Minibinder design against a DUF3887 domain-containing protein from Adhaeribacter

The site on this Adhaeribacter DUF3887 domain-containing protein mixes exposed hydrocarbon with polar loops and charges of both signs. A binder has to cover the greasy parts without stripping water from polar groups that it cannot pair. Every structure and binding effect described here is a computational prediction, not a measurement.

Target sequence, possibly a single domain: MKRLFFVFALVLFTQVWSLASNPLSSSLPNIPAERGTATVNELANVVFTAVQANDFEQLPLYVPTDTELATLKKQASEDMLAVLEGLTSEAITSSLKESFETVIREGISKTLNLTELTLADVRTGTNSAKNKAMIPVTATLSTRTNQSFPLRFEALKINGRYFLFQRMAWQSAN

Starting binder, 63 residues: SLSPSEIKALKKMLYKMLMPIFQKFFDAVDENPGFSPEEKEEIKKAFAKIIIELVDEVNGIGQ

Computed backbone of the complex, before any changes:
């Protein structure tokens, strides 16, 4: 009950949205973007932007479709096939959403202003010889005071393009 | 009634308003010489929990 009153009070203090501030776009036909990103750095910037804005809806476009997963499975090692077995695009998206929400909550618990963060560095980890299509990524986010908060996720390489897998997390300090 | 795009814009606006308030409160706690470092952490953790609940409520708008 108290939480609903806080949300209601916040809505009232916004000077009650002007509907004119929410324009509907009905312009040119949407041209589908090329699937995935060209680089891991670009993918890390997509993840960072979604976290900074608390906007998970920017990420599902970068999750592989079931068709793209099937393509990856044709090339996959036995160990990679075991990881991918039974996974659908929907299951990956759901797992990614859960971990994204945890990242947001843990960021706030660390007293971070997520909106002020910048993307300071992107590093890739070493692929295992068995899973060359799965690339561990560390996106280091920084505050205005230059405190660093590494965010980990995994990139899937499919036909030379990079996609999100099922998990992201703040890197443990120790 | 609000469209899905209008609900999304509302959520972004509320989140953008909430984060500066969060930051100002944490700065005020850190700048208060009347609190020990341990008290500052306790107050910030308690407030962070409230902010997490508000963020969860904002994310639930239109559910």
């Amino acid at each position: 009950m108290k939480r609903l009153f806080f949300v209601f009070a916040l809505v009232l203090f916004t000077q009650v949205w002007s509907l004119a501030s929410n324009p509907l776009s009905s312009s040119l036909p949407n041209i589908p973007a090329e699937r995935g990103t060209a680089t891991v750095n670009e993918l890390a910037n997509v993840v960072f932007t979604a976290v900074q804005a608390n906007d998970f809806e920017q990420l599902p476009l970068y999750v592989p479709t079931d068709t793209e997963l099937a393509t990856l499975k044709k090339q996959a090692s036995e160990d990679m096939l075991a990881v991918l077995e039974g996974l659908t695009s929907e299951a990956i998206t759901s797992s990614l959403k859960e971990s994204f929400e945890t990242v947001i909550r843990e960021g706030i618990s660390k007293t971070l202003n997520l909106t002020e963060l910048t993307l300071a560095d992107v590093r890739t980890g070493t692929n295992s010889a068995k899973n060359k299509a799965m690339i561990p990524v560390t996106a280091t986010l920084s505050t205005r005071t230059n405190q660093s908060f590494p965010l980990r996720f995994e990139a899937l390489k499919i036909n030379g393009r990079y996609f999100l897998f099922q998990r992201m997390a703040w890197q443990s300090a120790n | 009634s609000l469209s899905p795009s209008e609900i999304k814009a509302l959520k972004k606006m509320l989140y953008k308003m909430l984060m500066p308030i969060f930051q100002k409160f944490f700065d005020a706690v850190d700048e208060n010489p009347g609190f020990s470092p341990e008290e500052k952490e306790e107050i910030k953790k308690a407030f962070a929990k409230i902010i997490i609940e508000l963020v969860d409520e904002v994310n639930g708008i239109g559910q």

At the start, binder helix 1 lays Y15, M19, F22, Q23 and F26 along target A53, N54, T111, N113 and T115, while its K12 pairs with target D55. Helix 2 sets A48, I51, I52 and V55 against target I108, with D56 pairing with target R105 and N59 hydrogen bonding to target N54. Each candidate edits the best binder so far, called the reference.

Candidate 1. L14M+D56H is predicted to yield a much looser binder. Binder L14 has no steady target contact in the reference, whereas D56 forms a salt bridge with target R105. The variant cannot be placed reliably. A mostly neutral histidine would give up that charge pair, a plausible cause. The reference stays.

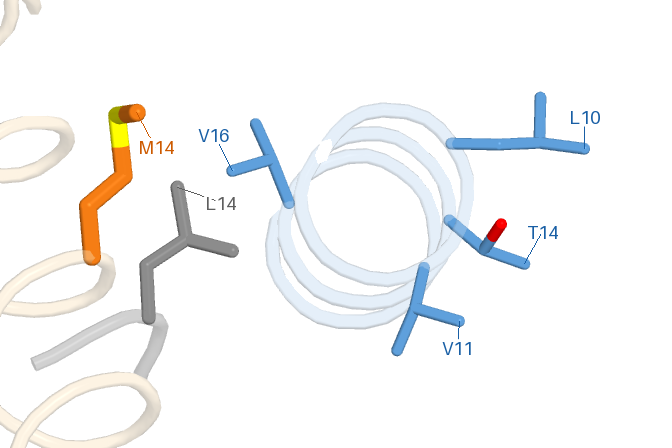
L14M near target L10, V11, T14 and V16, with the old side chain gray, the new one orange and target residues blue, as in every close-up. Throughout, dashed lines are the polar contacts of just the one model drawn; only those that persist from model to model count as bonds in the text.

Candidate 2. The model suggests that E6P+L14F leaves affinity lower than before. Neither original helix 1 residue holds the target steadily, and the variant has no dependable placement, so contacts do not explain the loss. Proline may disturb the start of the helix. Neither edit is kept.

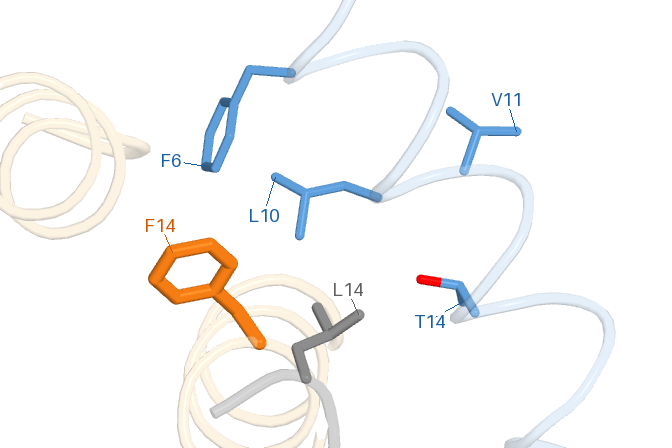
L14F near target F6, L10, V11 and T14.

Candidate 3. The Y15G+Q23S variant's affinity is estimated to be lower than the reference's. Binder Y15 covers target A53, N54 and T115, and Q23 rests on target N113. The variant's binding position is uncertain. Both replacements remove contact surface, and glycine may also loosen helix 1. The reference stays.

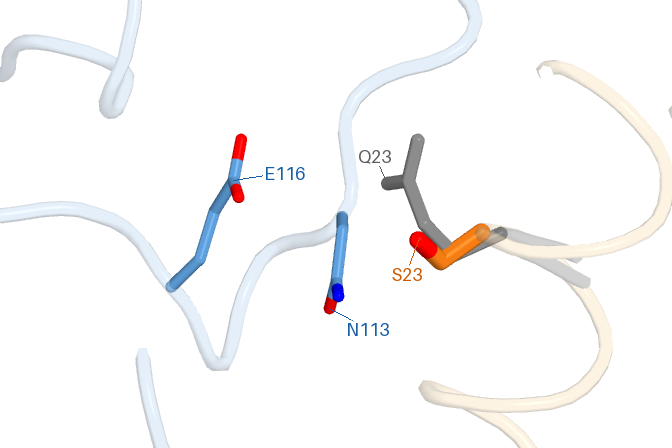
Q23S, overlaid on the reference pose, beside target N113 and E116.

Candidate 4. A48M+E57D gives a far weaker predicted binder. Binder A48 sits against target I108, while binder E57 has no lasting partner. No reliable complex emerges. Methionine may need more room than the alanine's spot offers, though aspartate is also a poorer helix former than glutamate. Both edits are dropped.

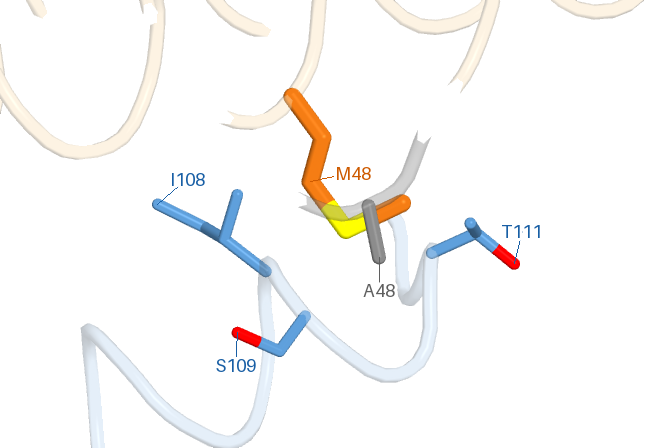
A48M beside target I108, S109 and T111.

Candidate 5. In the model, L18N+A48V leaves affinity far lower than before. Binder L18 makes no steady target contact but may support the binder's own core, where asparagine would fit poorly. Valine adds branched bulk where A48 meets target I108. Either could explain why the variant finds no settled position. The reference stays.

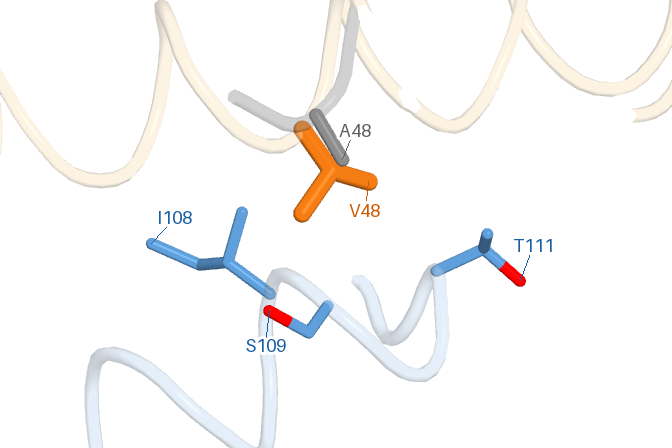
A48V, overlaid on the reference pose, near target I108, S109 and T111.

Candidate 6. The M13Q+Q23N variant's affinity is estimated to be far below the reference's. Binder M13 has no regular target partner, and Q23 lies on target N113. Asparagine keeps the amide but shortens its reach. With no trustworthy placement for the variant, the size of the loss is unexplained. Neither edit is kept.

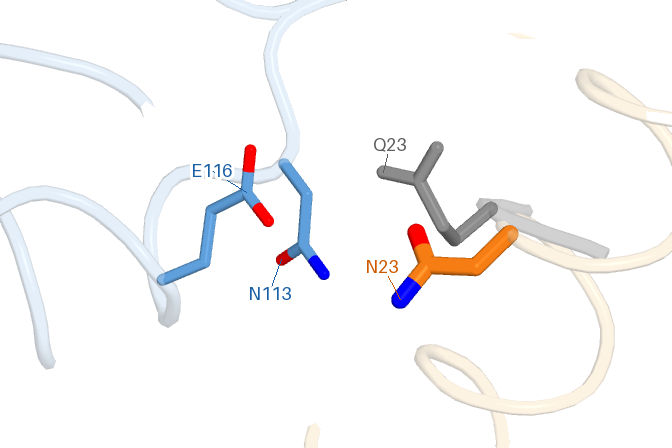
Q23N, overlaid on the reference pose, near target N113 and E116.

Candidate 7. F22K+F26K is predicted to yield a looser binder. Both binder phenylalanines lean on target T111, and the variant has no clear binding position. The lysines probably lose nonpolar cover while bringing charge to an uncharged loop. The reference stays.

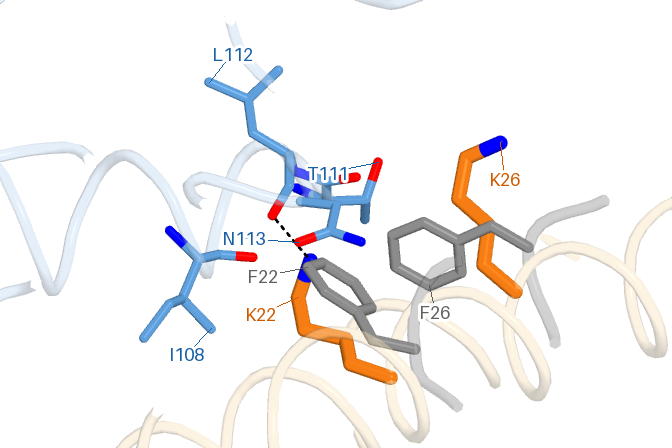
F22K+F26K beside target I108, T111, L112 and N113.

Candidate 8. The model suggests that F26N+V55L leaves affinity higher than before. Binder F26 and V55 rest on target T111 and I108 respectively, and their replacements only graze those residues. The binder shifts, and its Y15 gains a hydrogen bond to the backbone of target Q52. The benefit may come from this reseating, but neither edit can be credited alone. This variant becomes the reference.

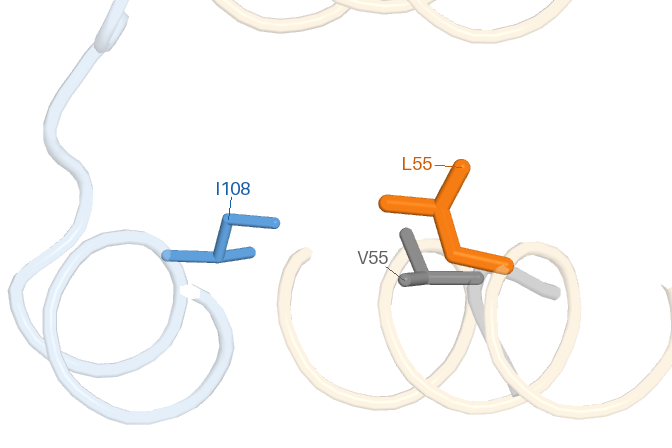
V55L beside target I108, with the old binder overlaid on the new pose.

Candidate 9. The E6V+K12I variant's affinity is estimated to be close to the reference's. Binder position 6 goes from no steady contact to brushing target A20. Isoleucine at 12 still touches target D55 but cannot keep lysine's salt bridge, and the binder moves somewhat. That bridge appears dispensable here, or its loss is offset. The reference stays.

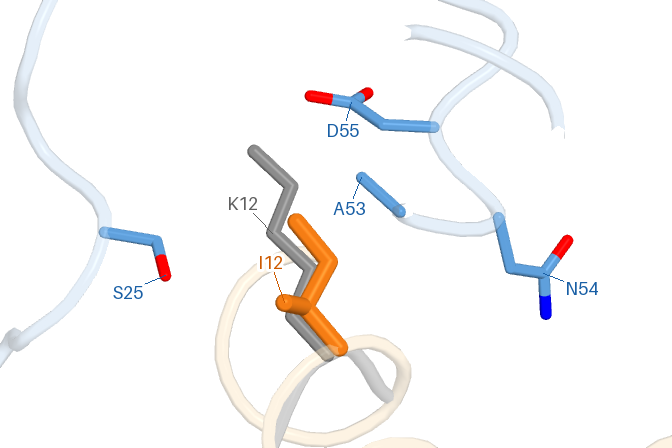
K12I near target A53, N54 and D55, with the old binder overlaid on the new pose.

Candidate 10. N26H+I52E yields a much looser binder in the prediction. Binder N26 only skims target T111, but I52 lies across target R105, I108 and S109. The variant cannot be positioned with confidence. Although glutamate might pair with R105, putting a charge against I108 probably costs more. Both edits are dropped.

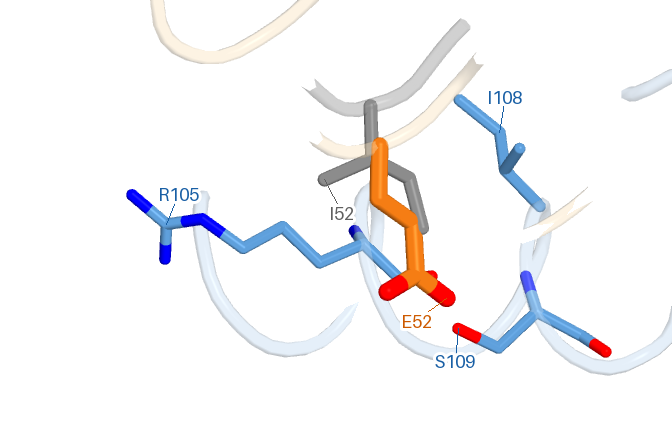
I52E, overlaid on the reference pose, against target R105, I108 and S109.

Candidate 11. The model suggests that K12R+M19L leaves affinity far higher than before. Binder R12 keeps the salt bridge to target D55 and also reaches target E57. Where M19 touches target I108, N113 and T115, leucine nestles among A53, N54, I108, L114 and T115. As the binder shifts, its K16 pairs with D55, and its Y15 trades earlier contacts with Q52, A53 and N54 for a backbone hydrogen bond to N54. A snugger nonpolar fit and better charge pairing may both contribute. This variant becomes the reference.

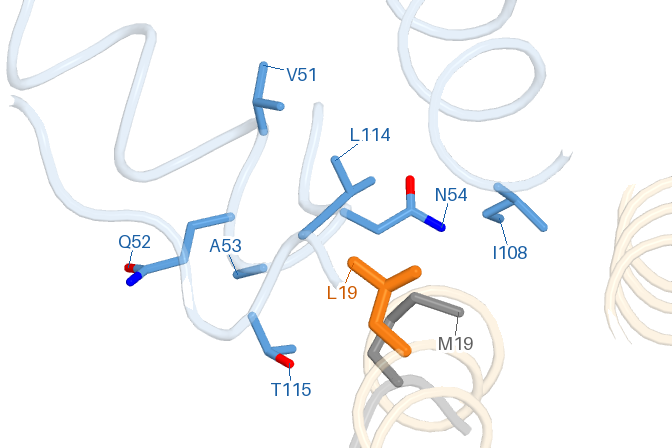
M19L among target A53, N54, I108, L114 and T115, with the old binder overlaid on the new pose.

Candidate 12. The K8Y+Y15N variant's affinity is estimated to be about that of the reference. Tyrosine at binder position 8 replaces a salt bridge to target E57 with a hydrogen bond. N15 keeps the backbone bond to target N54 and adds another hydrogen bond there. The pose shifts: binder M13 and M17 meet target V16 and L12, while K16 loses its bridge to target D55 and Q23 its bond to the target E116 backbone. Gains and losses seem to cancel, and the reference stays.

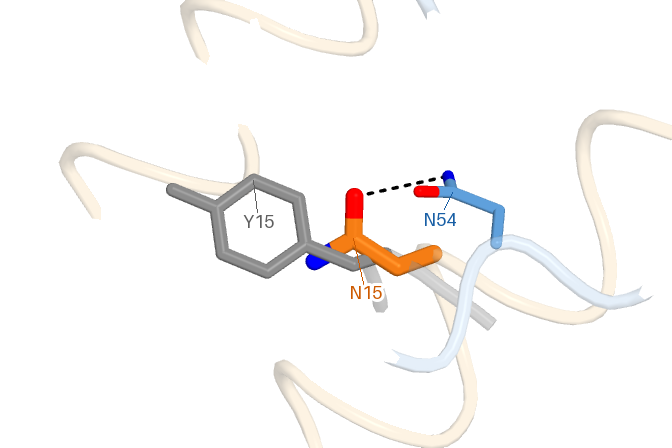
Y15N beside target N54.

Candidate 13. K16Y+I52Y is predicted to yield a far looser binder. Binder position 16 gives up its salt bridge with target D55 and lies on target T115. Position 52 leaves target I108 and S109 for R105. The binder adopts a different pose, suggesting that one or both rings fit the previous arrangement poorly. Neither edit is kept.

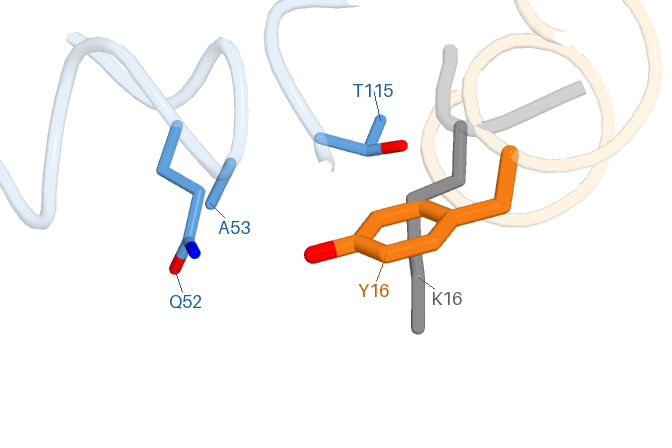
K16Y near target Q52, A53 and T115, with the old binder overlaid on the new pose.

Candidate 14. In the model, A48L+L55V leaves affinity far lower than before. Binder A48 abuts target I108, and L55 lightly touches target N54, I104 and I108. The variant has no reliable placement. Valine at 55 is compatible with the starting pose, so crowding at 48 is the likelier cause, consistent with candidates 4 and 5. The reference stays.

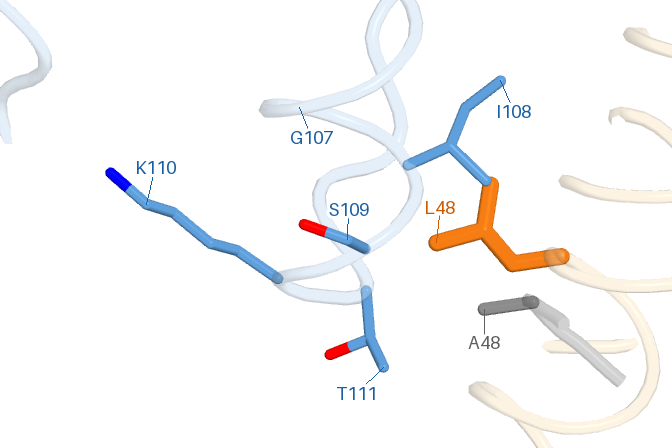
A48L, overlaid on the reference pose, near target I108, S109 and T111.

Candidate 15. The I21M+F22S variant's affinity is estimated to be far below the reference's. Binder position 21, previously without a steady contact, reaches target T14. Serine at 22 only brushes target N113, where phenylalanine covers I108 and T111, and binder Q23 loses its bond to the target E116 backbone. Removing the ring probably uncovers nonpolar surface, as in candidate 7. Both edits are dropped.

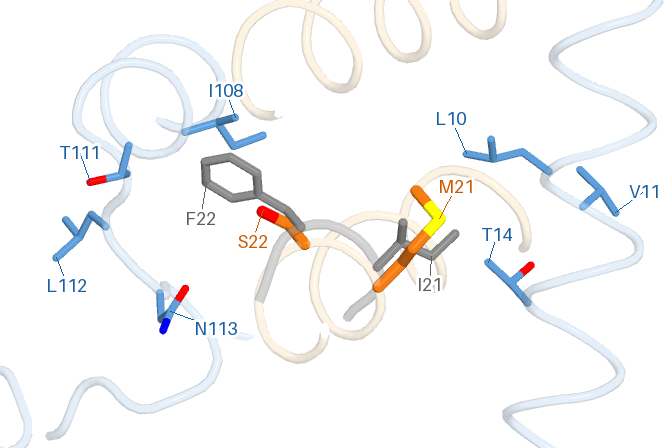
I21M+F22S near target T14, I108, T111 and N113.

Candidate 16. L19I+I51L gives a much weaker predicted binder. Binder L19 occupies the patch bounded by target A53, N54, I108, L114 and T115, and I51 meets target I108. The variant finds no dependable position. These edits only move a branch point in each side chain, which suggests that shape matters in at least one place. The reference stays.

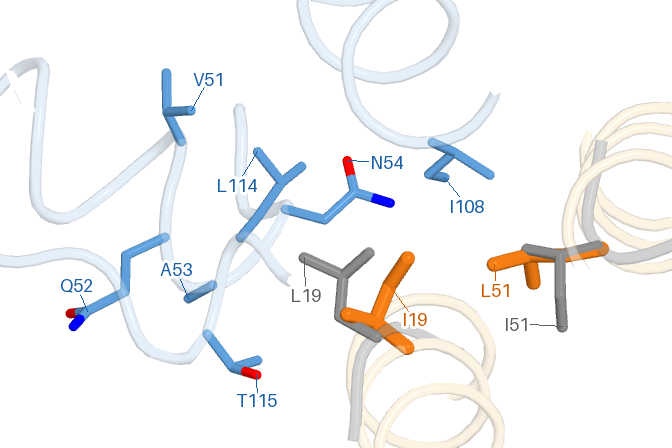
L19I+I51L, overlaid on the reference pose, near target A53, N54, I108, L114 and T115.

Candidate 17. The model suggests that R12K+K16I leaves affinity far lower than before. Binder K12 still pairs with target D55 but misses E57, and I16 loses lysine's hold on D55 altogether. The binder shifts, with its M17 meeting target V16, L19 leaving target A53 and Q23 releasing the target E116 backbone. Weaker anchoring at the acidic patch may unseat the rest of helix 1. Neither edit is kept.

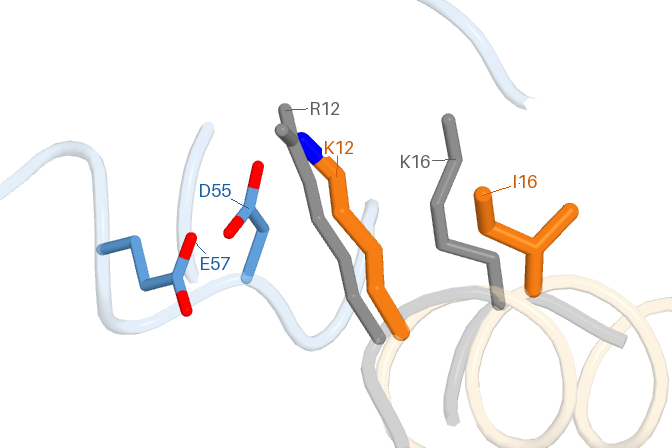
R12K+K16I beside target D55 and E57, with the old binder overlaid on the new pose.

Candidate 18. The I52T+I61F variant's affinity is estimated to be far lower than the reference's. Binder I52 lies on target I108 and S109, while I61, in a loop, has no steady contact. The variant's placement is uncertain. Threonine is smaller and more polar, so it probably covers I108 less well. The reference stays.

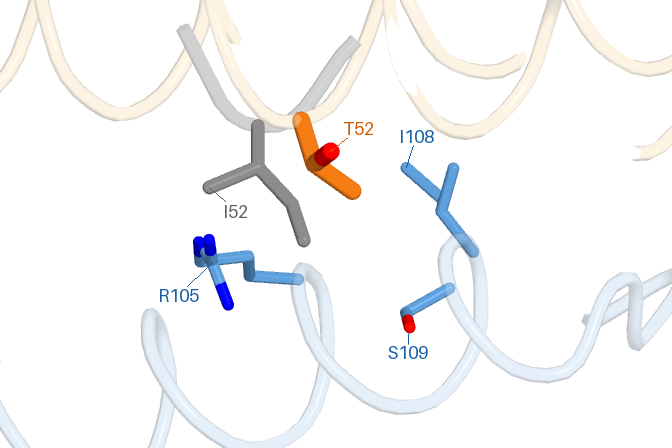
I52T near target R105, I108 and S109.

The best design is candidate 11, which carries K12R+M19L+F26N+V55L and is predicted to bind far better than the start, with a confidently modelled interface.

Final binder: SLSPSEIKALKRMLYKMLLPIFQKFNDAVDENPGFSPEEKEEIKKAFAKIIIELLDEVNGIGQ

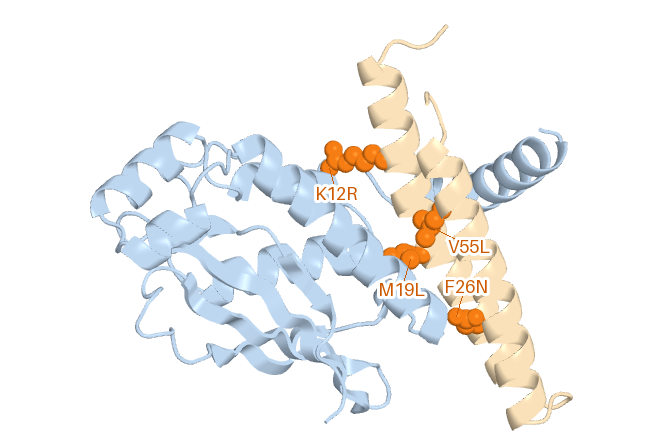
The final complex, with the target pale blue, the binder pale orange and side chains that differ from the start shown as orange spheres.

The predictions favor a nonpolar center built around target I108: leucine at binder position 19, phenylalanine at 22, a small alanine at 48 and isoleucines at 51 and 52, with leucine at 55 on the edge. Around it they favor complementary charges, with binder K8, R12 and K16 facing target D55 and E57, and binder D27, D56 and E57 pairing with target R144, R105 and R3 respectively. Amides suit the polar rim, where binder Q23 hydrogen bonds to target T115 and the E116 backbone, and N26 to target N113. Positions 8 and 15 appear more tolerant.

The predictions disfavor larger side chains at binder position 48, polar or aromatic ones at 52, loss of the ring at 22, shorter ones at 23, loss of charge at 16 or 56, and changed branching at 19 and 51 together. Because every edit is tested with a partner, these preferences for individual positions remain inferences.